# Antibody Fv variants against a DUF503 domain-containing protein

Target, a DUF503 domain-containing protein from Planctomycetota: MLKVGILQLHIEIPWAESLKDKRSVIKSIKDKTRRRFNVSISEFDNLDVPNGASLAIVMAGTDAKYILGALDKFRETMREWPEANLIDHQVEIL

Starting Fv, with heavy (HC) and light (LC) chains each numbered sequentially: VH: QVQLVQSGAEVKKPGASVKVSCKASGYTFTGYFMNWMRQAPGQGLEWMGWILPYNGKTKYADKFQGRVTFTLDTSISTAYMELSRLRSDDTAVYYCARGLFKGETYPAYWGQGTLVTVSS VL: DVVMTQSPLSLPVTLGQPASISCRSSQSLLLTKYYNYLHWYLQKPGQSPQLLIYKASYRASGVPDRFSGSGSGTDFTLKISRVEAEDVGVYYCMQSLKTPHTFGQGTKLEIK

All structures and effects described here are predicted, and none rests on a measurement.

## Trial 1: LC L31K/K98H

In short, LC L31K/K98H is predicted to leave binding about the same. In CDR-L1, LC L31 lies against target E12, P14 and N51, whereas lysine only grazes target I87. LC position 98, in CDR-L3, has no lasting contact with either residue in place. HC F33 moves from target W15 to P14, which HC T105 also reaches, and hydrogen bonds to target P82 and E12 disappear. Gains may offset losses, and the starting design is retained.

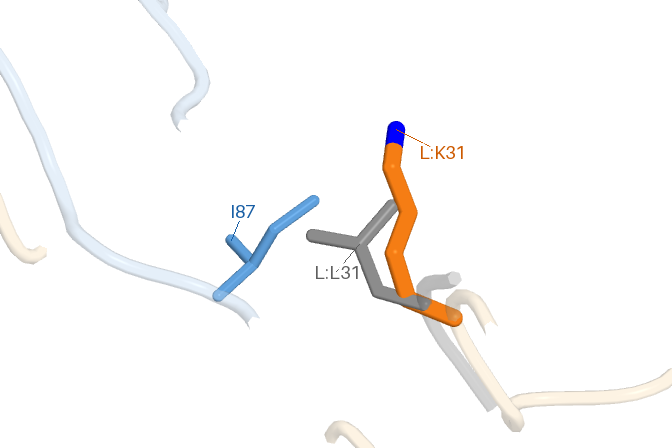
LC L31K near target I87, with the old binder laid onto the new pose, the old side chain in gray, the new in orange and target residues in blue. Each close-up shows one of several predicted models, with close polar atoms joined by dashes; a bond that most other predictions lack is treated as absent in the text.

## Trial 2: HC K102P

The HC K102P variant's affinity is estimated to be far higher than that of the starting design. In CDR-H3, lysine rests against target E80 and forms a salt bridge with it. Proline keeps the packing and gives up the charge pair, so contacts alone do not explain the gain. Proline restricts the backbone and may hold the loop in a shape that suits the target. The edit is carried forward.

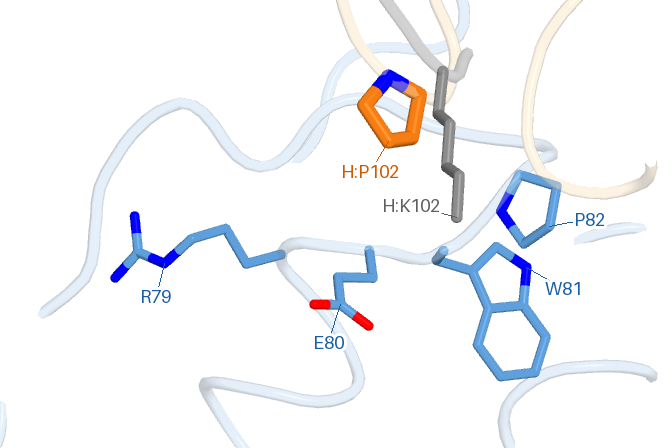
HC K102P beside target R79, E80, W81 and P82.

## Trial 3: HC Y54K/LC T99S

HC Y54K/LC T99S is predicted to be strongly unfavorable relative to the best design so far. In CDR-H2, HC Y54 covers target P82 and E83, while lysine retains only P82. In CDR-L3, LC position 99 just brushes target E17 as either threonine or serine. The lost aromatic surface is the likelier cause, although the pair does not isolate it. Neither edit is kept.

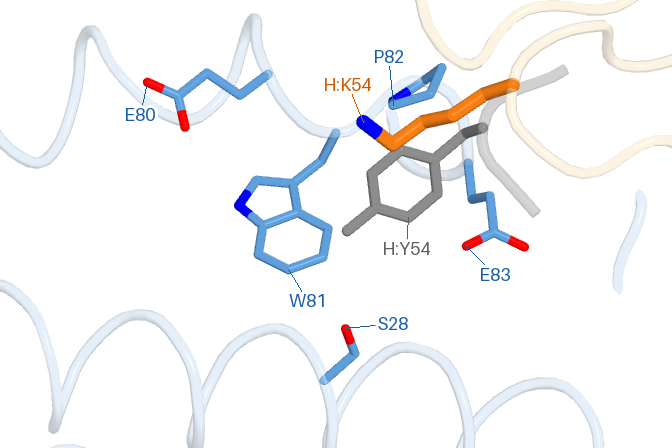
HC Y54K with target S28 and E80 through E83.

## Trial 4: HC Y54M

With HC Y54M in place, the binder is predicted to fall far short of the best design so far. Methionine reaches the same target residues as tyrosine, P82 and E83, so no missing partner accounts for the drop. A flat aromatic ring often stacks well on proline, and a flexible chain may replace it poorly. Tyrosine stays.

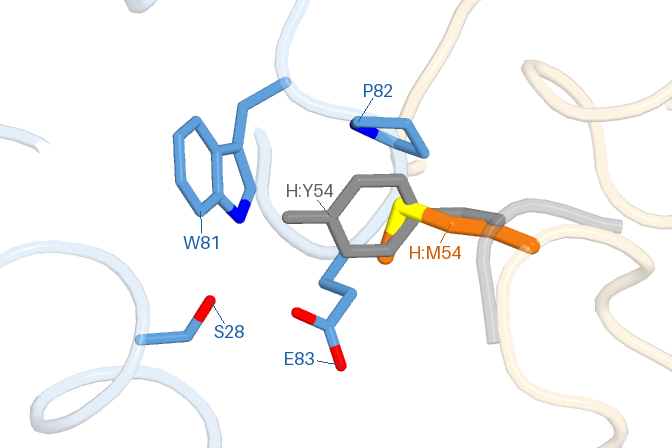
HC Y54M beside target S28, W81, P82 and E83.

## Trial 5: HC G103E/LC Y37T

The prediction for HC G103E/LC Y37T is much worse binding. HC G103 in CDR-H3 shares a main-chain hydrogen bond with target P82. LC Y37 in CDR-L1 hydrogen-bonds to target E12 and lies against both E12 and P14. The variant cannot be placed reliably on the target, so its contacts are unknown. Crowding at the glycine site or loss of the tyrosine could each contribute, and both edits are dropped.

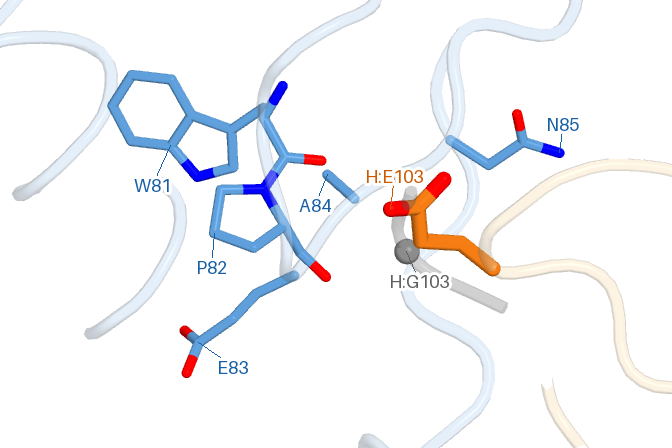
HC G103E with target W81 through N85.

## Trial 6: LC Y34A/L97S

The estimated affinity of LC Y34A/L97S is higher than that of the best design so far. In CDR-L1, LC Y34 leans on target I87, while alanine only skims I87 and E12. In CDR-L3, LC position 97 stays in marginal contact with target P14. Nearby, LC T32 gains packing against target N51, and LC L31 loses its packing against target E12. Smaller side chains may let the loops settle differently, but neither edit can be credited alone. Both are carried forward.

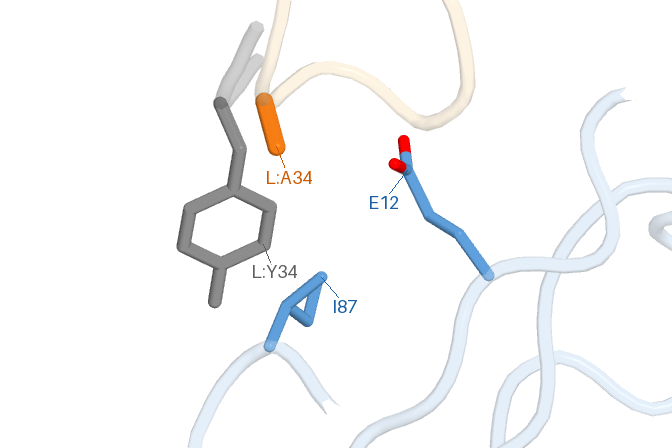
LC Y34A near target E12 and I87.

## Trial 7: HC F33L/LC T99V

The computed effect of HC F33L/LC T99V is strongly unfavorable. HC F33 in CDR-H1 sits against target W15, which leucine hardly reaches. Valine lacks the hydroxyl of LC T99 and loses its hydrogen bond to target E17. Among other rearrangements, HC L52 leaves target P82 and E83 for W15, and HC P102 moves from target E80 to P82. Poorer aromatic packing on the tryptophan plausibly contributes, and the pair is not kept.

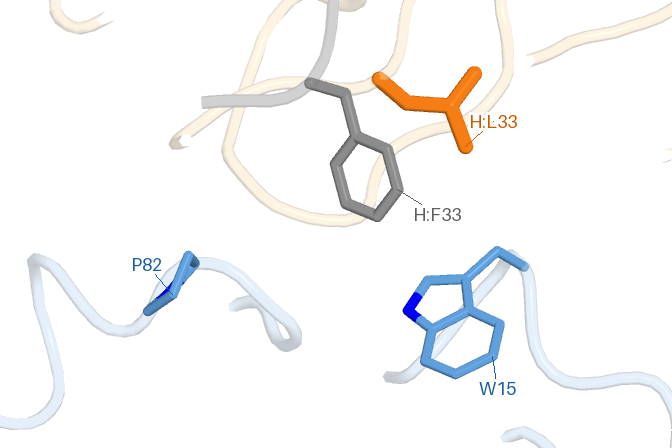
HC F33L with target W15 and P82.

## Trial 8: HC Y54R/N55D

With HC Y54R/N55D, the binder is expected to underperform the best design so far by a wide margin. The edits remove both the ring over target P82 and E83 and the amide that hydrogen-bonds to E83. No dependable model of the complex emerges. Aspartate could repel target E83, compounding the loss of tyrosine. Both edits are set aside.

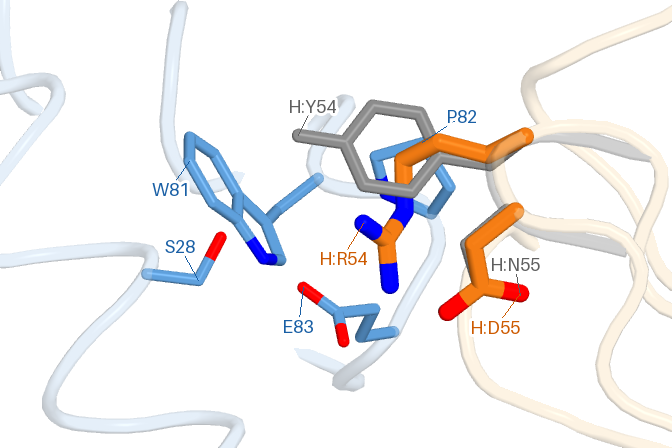
HC Y54R/N55D laid onto the earlier design's pose, near target S28, W81, P82 and E83.

## Trial 9: HC G103D

In brief, HC G103D is predicted to bind much worse and is not kept. Glycine bonds through its backbone to that of target P82, while the aspartate variant has no trustworthy placement. This single edit shows that the position is sensitive by itself. The close backbone approach may leave no room for a side chain, or require a conformation that only glycine adopts easily.

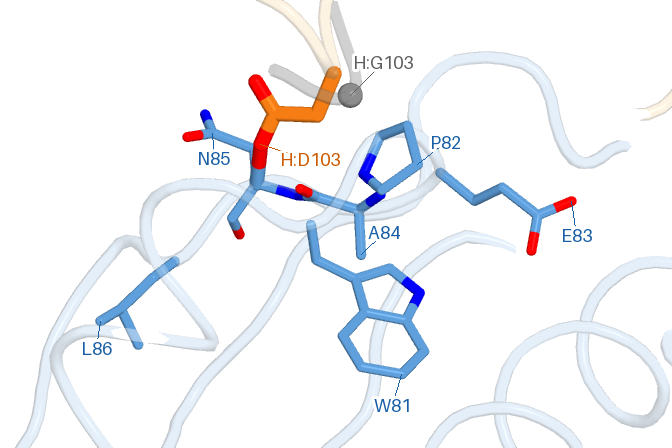
HC G103D with target W81 through L86.

## Trial 10: HC L52F/Y54R

The HC L52F/Y54R variant's affinity is estimated to be far below that of the best design so far. HC L52 and Y54 both cover target P82 and E83 from CDR-H2, and the variant's position is too uncertain to assign contacts. Phenylalanine may crowd the patch, although losing the tyrosine could be enough, as trial 4 suggests. Neither edit is retained.

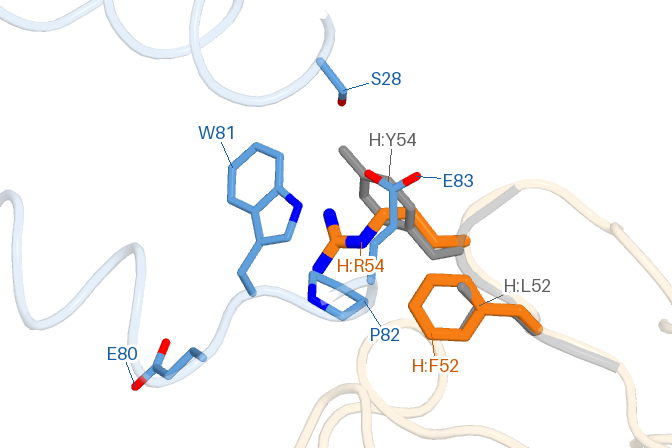
HC L52F/Y54R laid onto the earlier design's pose, near target S28 and E80 through E83.

## Trial 11: HC N55V

HC N55V is predicted to be unfavorable for binding. Asparagine hydrogen-bonds to target E83, whereas valine makes only glancing contact. A nonpolar side chain offers the carboxylate no donor, which probably explains the decline. Asparagine stays.

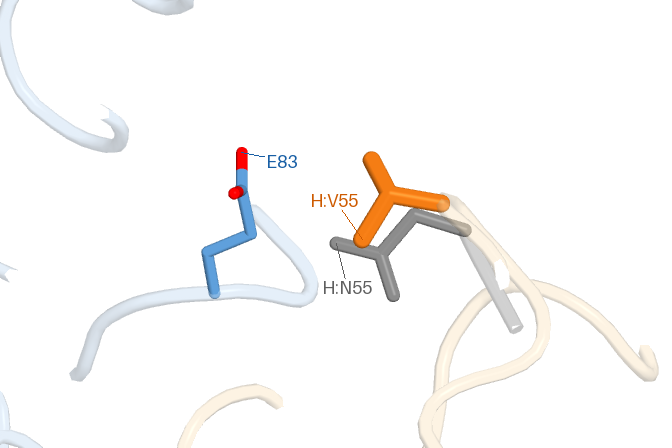
HC N55V beside target E83.

## Trial 12: LC Y35N

With LC Y35N in place, the binder is predicted to roughly match the best design so far. This CDR-L1 tyrosine rests on target I87, while asparagine instead meets target E12 and hydrogen-bonds to it. The polar contact appears to compensate for the lost hydrophobic one. The edit is not carried forward.

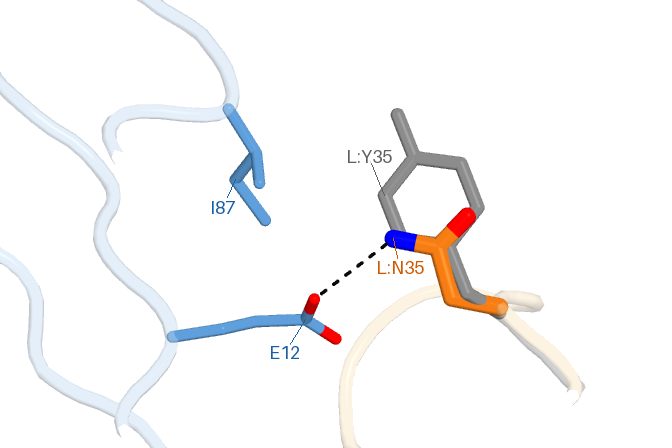
LC Y35N with target E12 and I87.

## Trial 13: HC N55K/LC Y35I

The outlook for HC N55K/LC Y35I is much weaker predicted binding. HC K55 replaces the hydrogen bond to target E83 with packing and a salt bridge, and LC position 35 switches from target I87 to E12. These contacts do not readily explain the loss. A short amide may fit beside target E83 better than a long lysine, but the two edits are not separated here. Both are dropped.

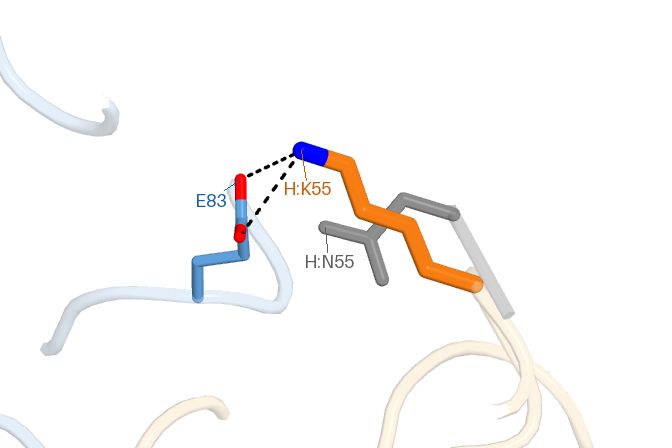
HC N55K beside target E83.

## Trial 14: HC E104Q/LC T99A

The affinity of HC E104Q/LC T99A is estimated to exceed that of the best design so far. In CDR-H3, HC E104 contacts and hydrogen-bonds to target N85 but holds a negative charge near target E12. Glutamine preserves those contacts without the charge, and target E12 gains a salt bridge with LC K55 and packing from LC Y35. Meanwhile, LC A99 gives up the hydrogen bond to target E17. Relief of repulsion is a plausible explanation, although neither edit is tested alone. Both are carried forward.

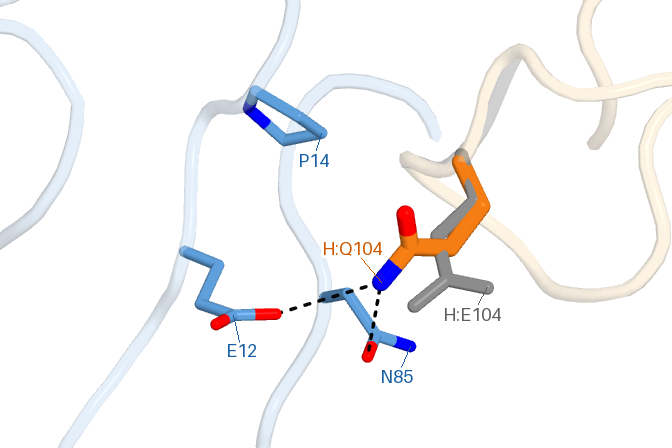
HC E104Q with target E12, P14 and N85.

## Trial 15: HC Y54V

The modelled effect of HC Y54V is strongly unfavorable. Valine keeps contact with target P82 but not E83. HC P102 loses a backbone hydrogen bond to target N85, and LC Y35 and K55 lose their interactions with target E12. A salt bridge gained between HC K57 and target D21 apparently cannot compensate. The result again suggests a need for the broad ring, and tyrosine stays.

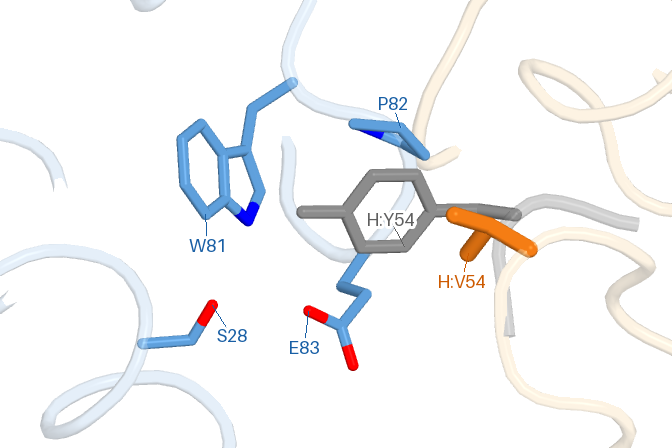
HC Y54V beside target S28, W81, P82 and E83.

## Trial 16: HC Q104R/LC T32N

With HC Q104R/LC T32N, the binder is predicted to trail the best design so far by a large margin. Arginine maintains glutamine's contacts with target N85. In CDR-L1, LC N32 still hydrogen-bonds to target E12, shifts its packing from target N51 to E12, and bonds to the N51 backbone. Neighboring contacts reshuffle, and HC P102 loses its bond to target N85. No clear cause stands out, though arginine's bulk may disturb the fit. Neither edit is kept.

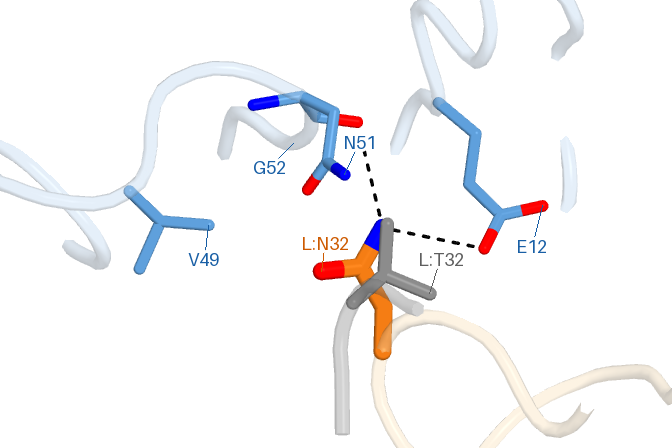
LC T32N with target E12, V49, N51 and G52.

## Trial 17: HC K59R/G103Y

Put briefly, HC K59R/G103Y is expected to bind much worse. In CDR-H2, arginine keeps lysine's salt bridge to target E17, adds one to D21 and bonds to the W15 backbone. HC Y103 lies against target P82 and E83 but lacks glycine's main-chain bond. The binder shifts, and CDR-H3 loses packing against target E80 and N85. Given trial 9, replacing glycine is the likelier cause. The pair is dropped.

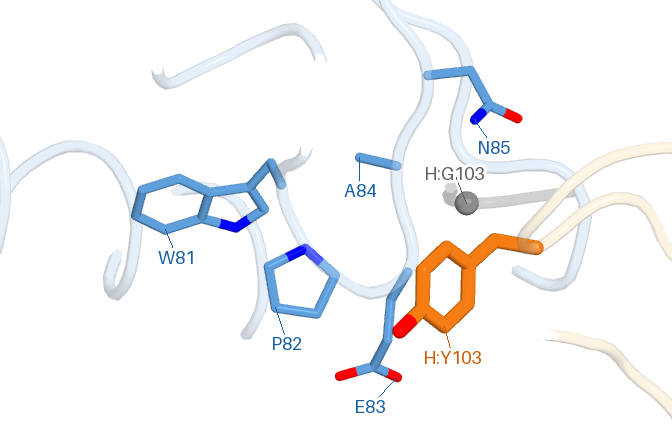
HC G103Y with target W81 through N85.

## Trial 18: HC F33I/W50F

The HC F33I/W50F variant's estimated affinity is far lower than that of the best design so far. HC F33 in CDR-H1 and HC W50 in CDR-H2 both press against target W15. With both made smaller, the complex cannot be modelled with confidence. As in trial 7, reduced aromatic surface around the tryptophan may be responsible. Neither edit is retained.

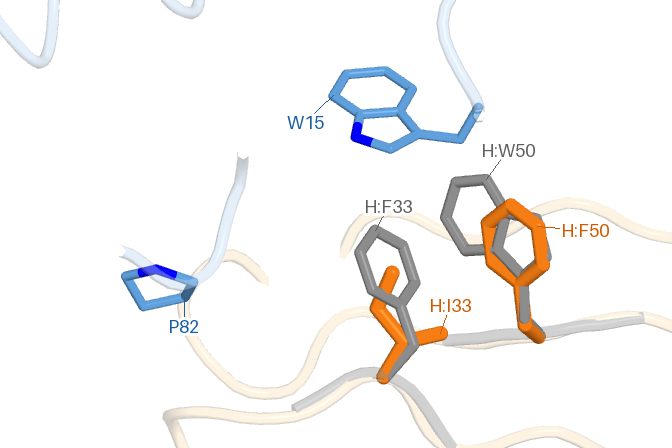
HC F33I/W50F laid onto the earlier design's pose, near target W15 and P82.

## The design with HC K102P/E104Q and LC Y34A/L97S/T99A

The best design overall combines the edits of trials 2, 6 and 14. It is predicted to bind far better than the start, and its interface is modelled with confidence.

Final sequence: VH: QVQLVQSGAEVKKPGASVKVSCKASGYTFTGYFMNWMRQAPGQGLEWMGWILPYNGKTKYADKFQGRVTFTLDTSISTAYMELSRLRSDDTAVYYCARGLFPGQTYPAYWGQGTLVTVSS VL: DVVMTQSPLSLPVTLGQPASISCRSSQSLLLTKAYNYLHWYLQKPGQSPQLLIYKASYRASGVPDRFSGSGSGTDFTLKISRVEAEDVGVYYCMQSSKAPHTFGQGTKLEIK

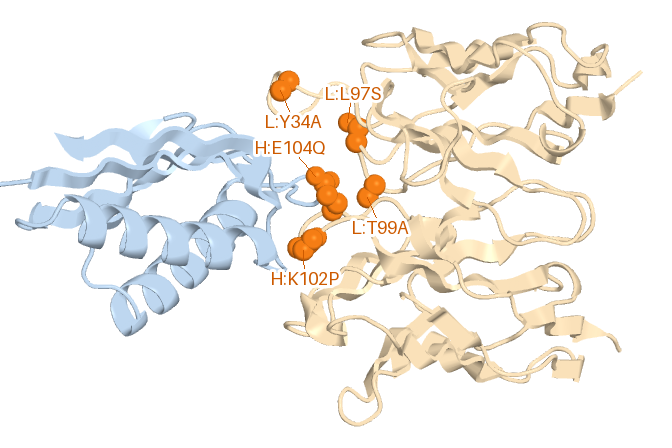
The whole final complex, with the target in pale blue, the binder in pale orange and the side chains that differ from the start as orange spheres.

## What the predictions favor

Along target E80 to N85, the predictions favor a close fit from the heavy chain. Single edits give the firmest support to proline at HC 102, glycine at HC 103 for the backbone bond to target P82, tyrosine at HC 54 over target P82 and E83, and asparagine at HC 55 as a hydrogen-bond donor to E83.

Paired edits suggest keeping the aromatic HC F33 and W50 against target W15, and a neutral amide at HC 104 beside target N85. HC L52 and LC Y37 also belong to the modelled interface, though their separate contributions are untested. The acidic target E12 appears best served by the hydroxyls of LC T32 and Y37 and the positive charge of LC K55, without a binder carboxylate nearby. Other light-chain positions are more permissive: LC 34, 97 and 99 accept small residues, and LC 31, 35 and 98 each tolerate a substitution.

The predictions argue against adding a side chain at HC 103, removing the ring at HC 54, or shrinking the aromatics around target W15. Extra salt bridges do not rescue the variants that gain them while disturbing this core, so shape and backbone fit appear to come first.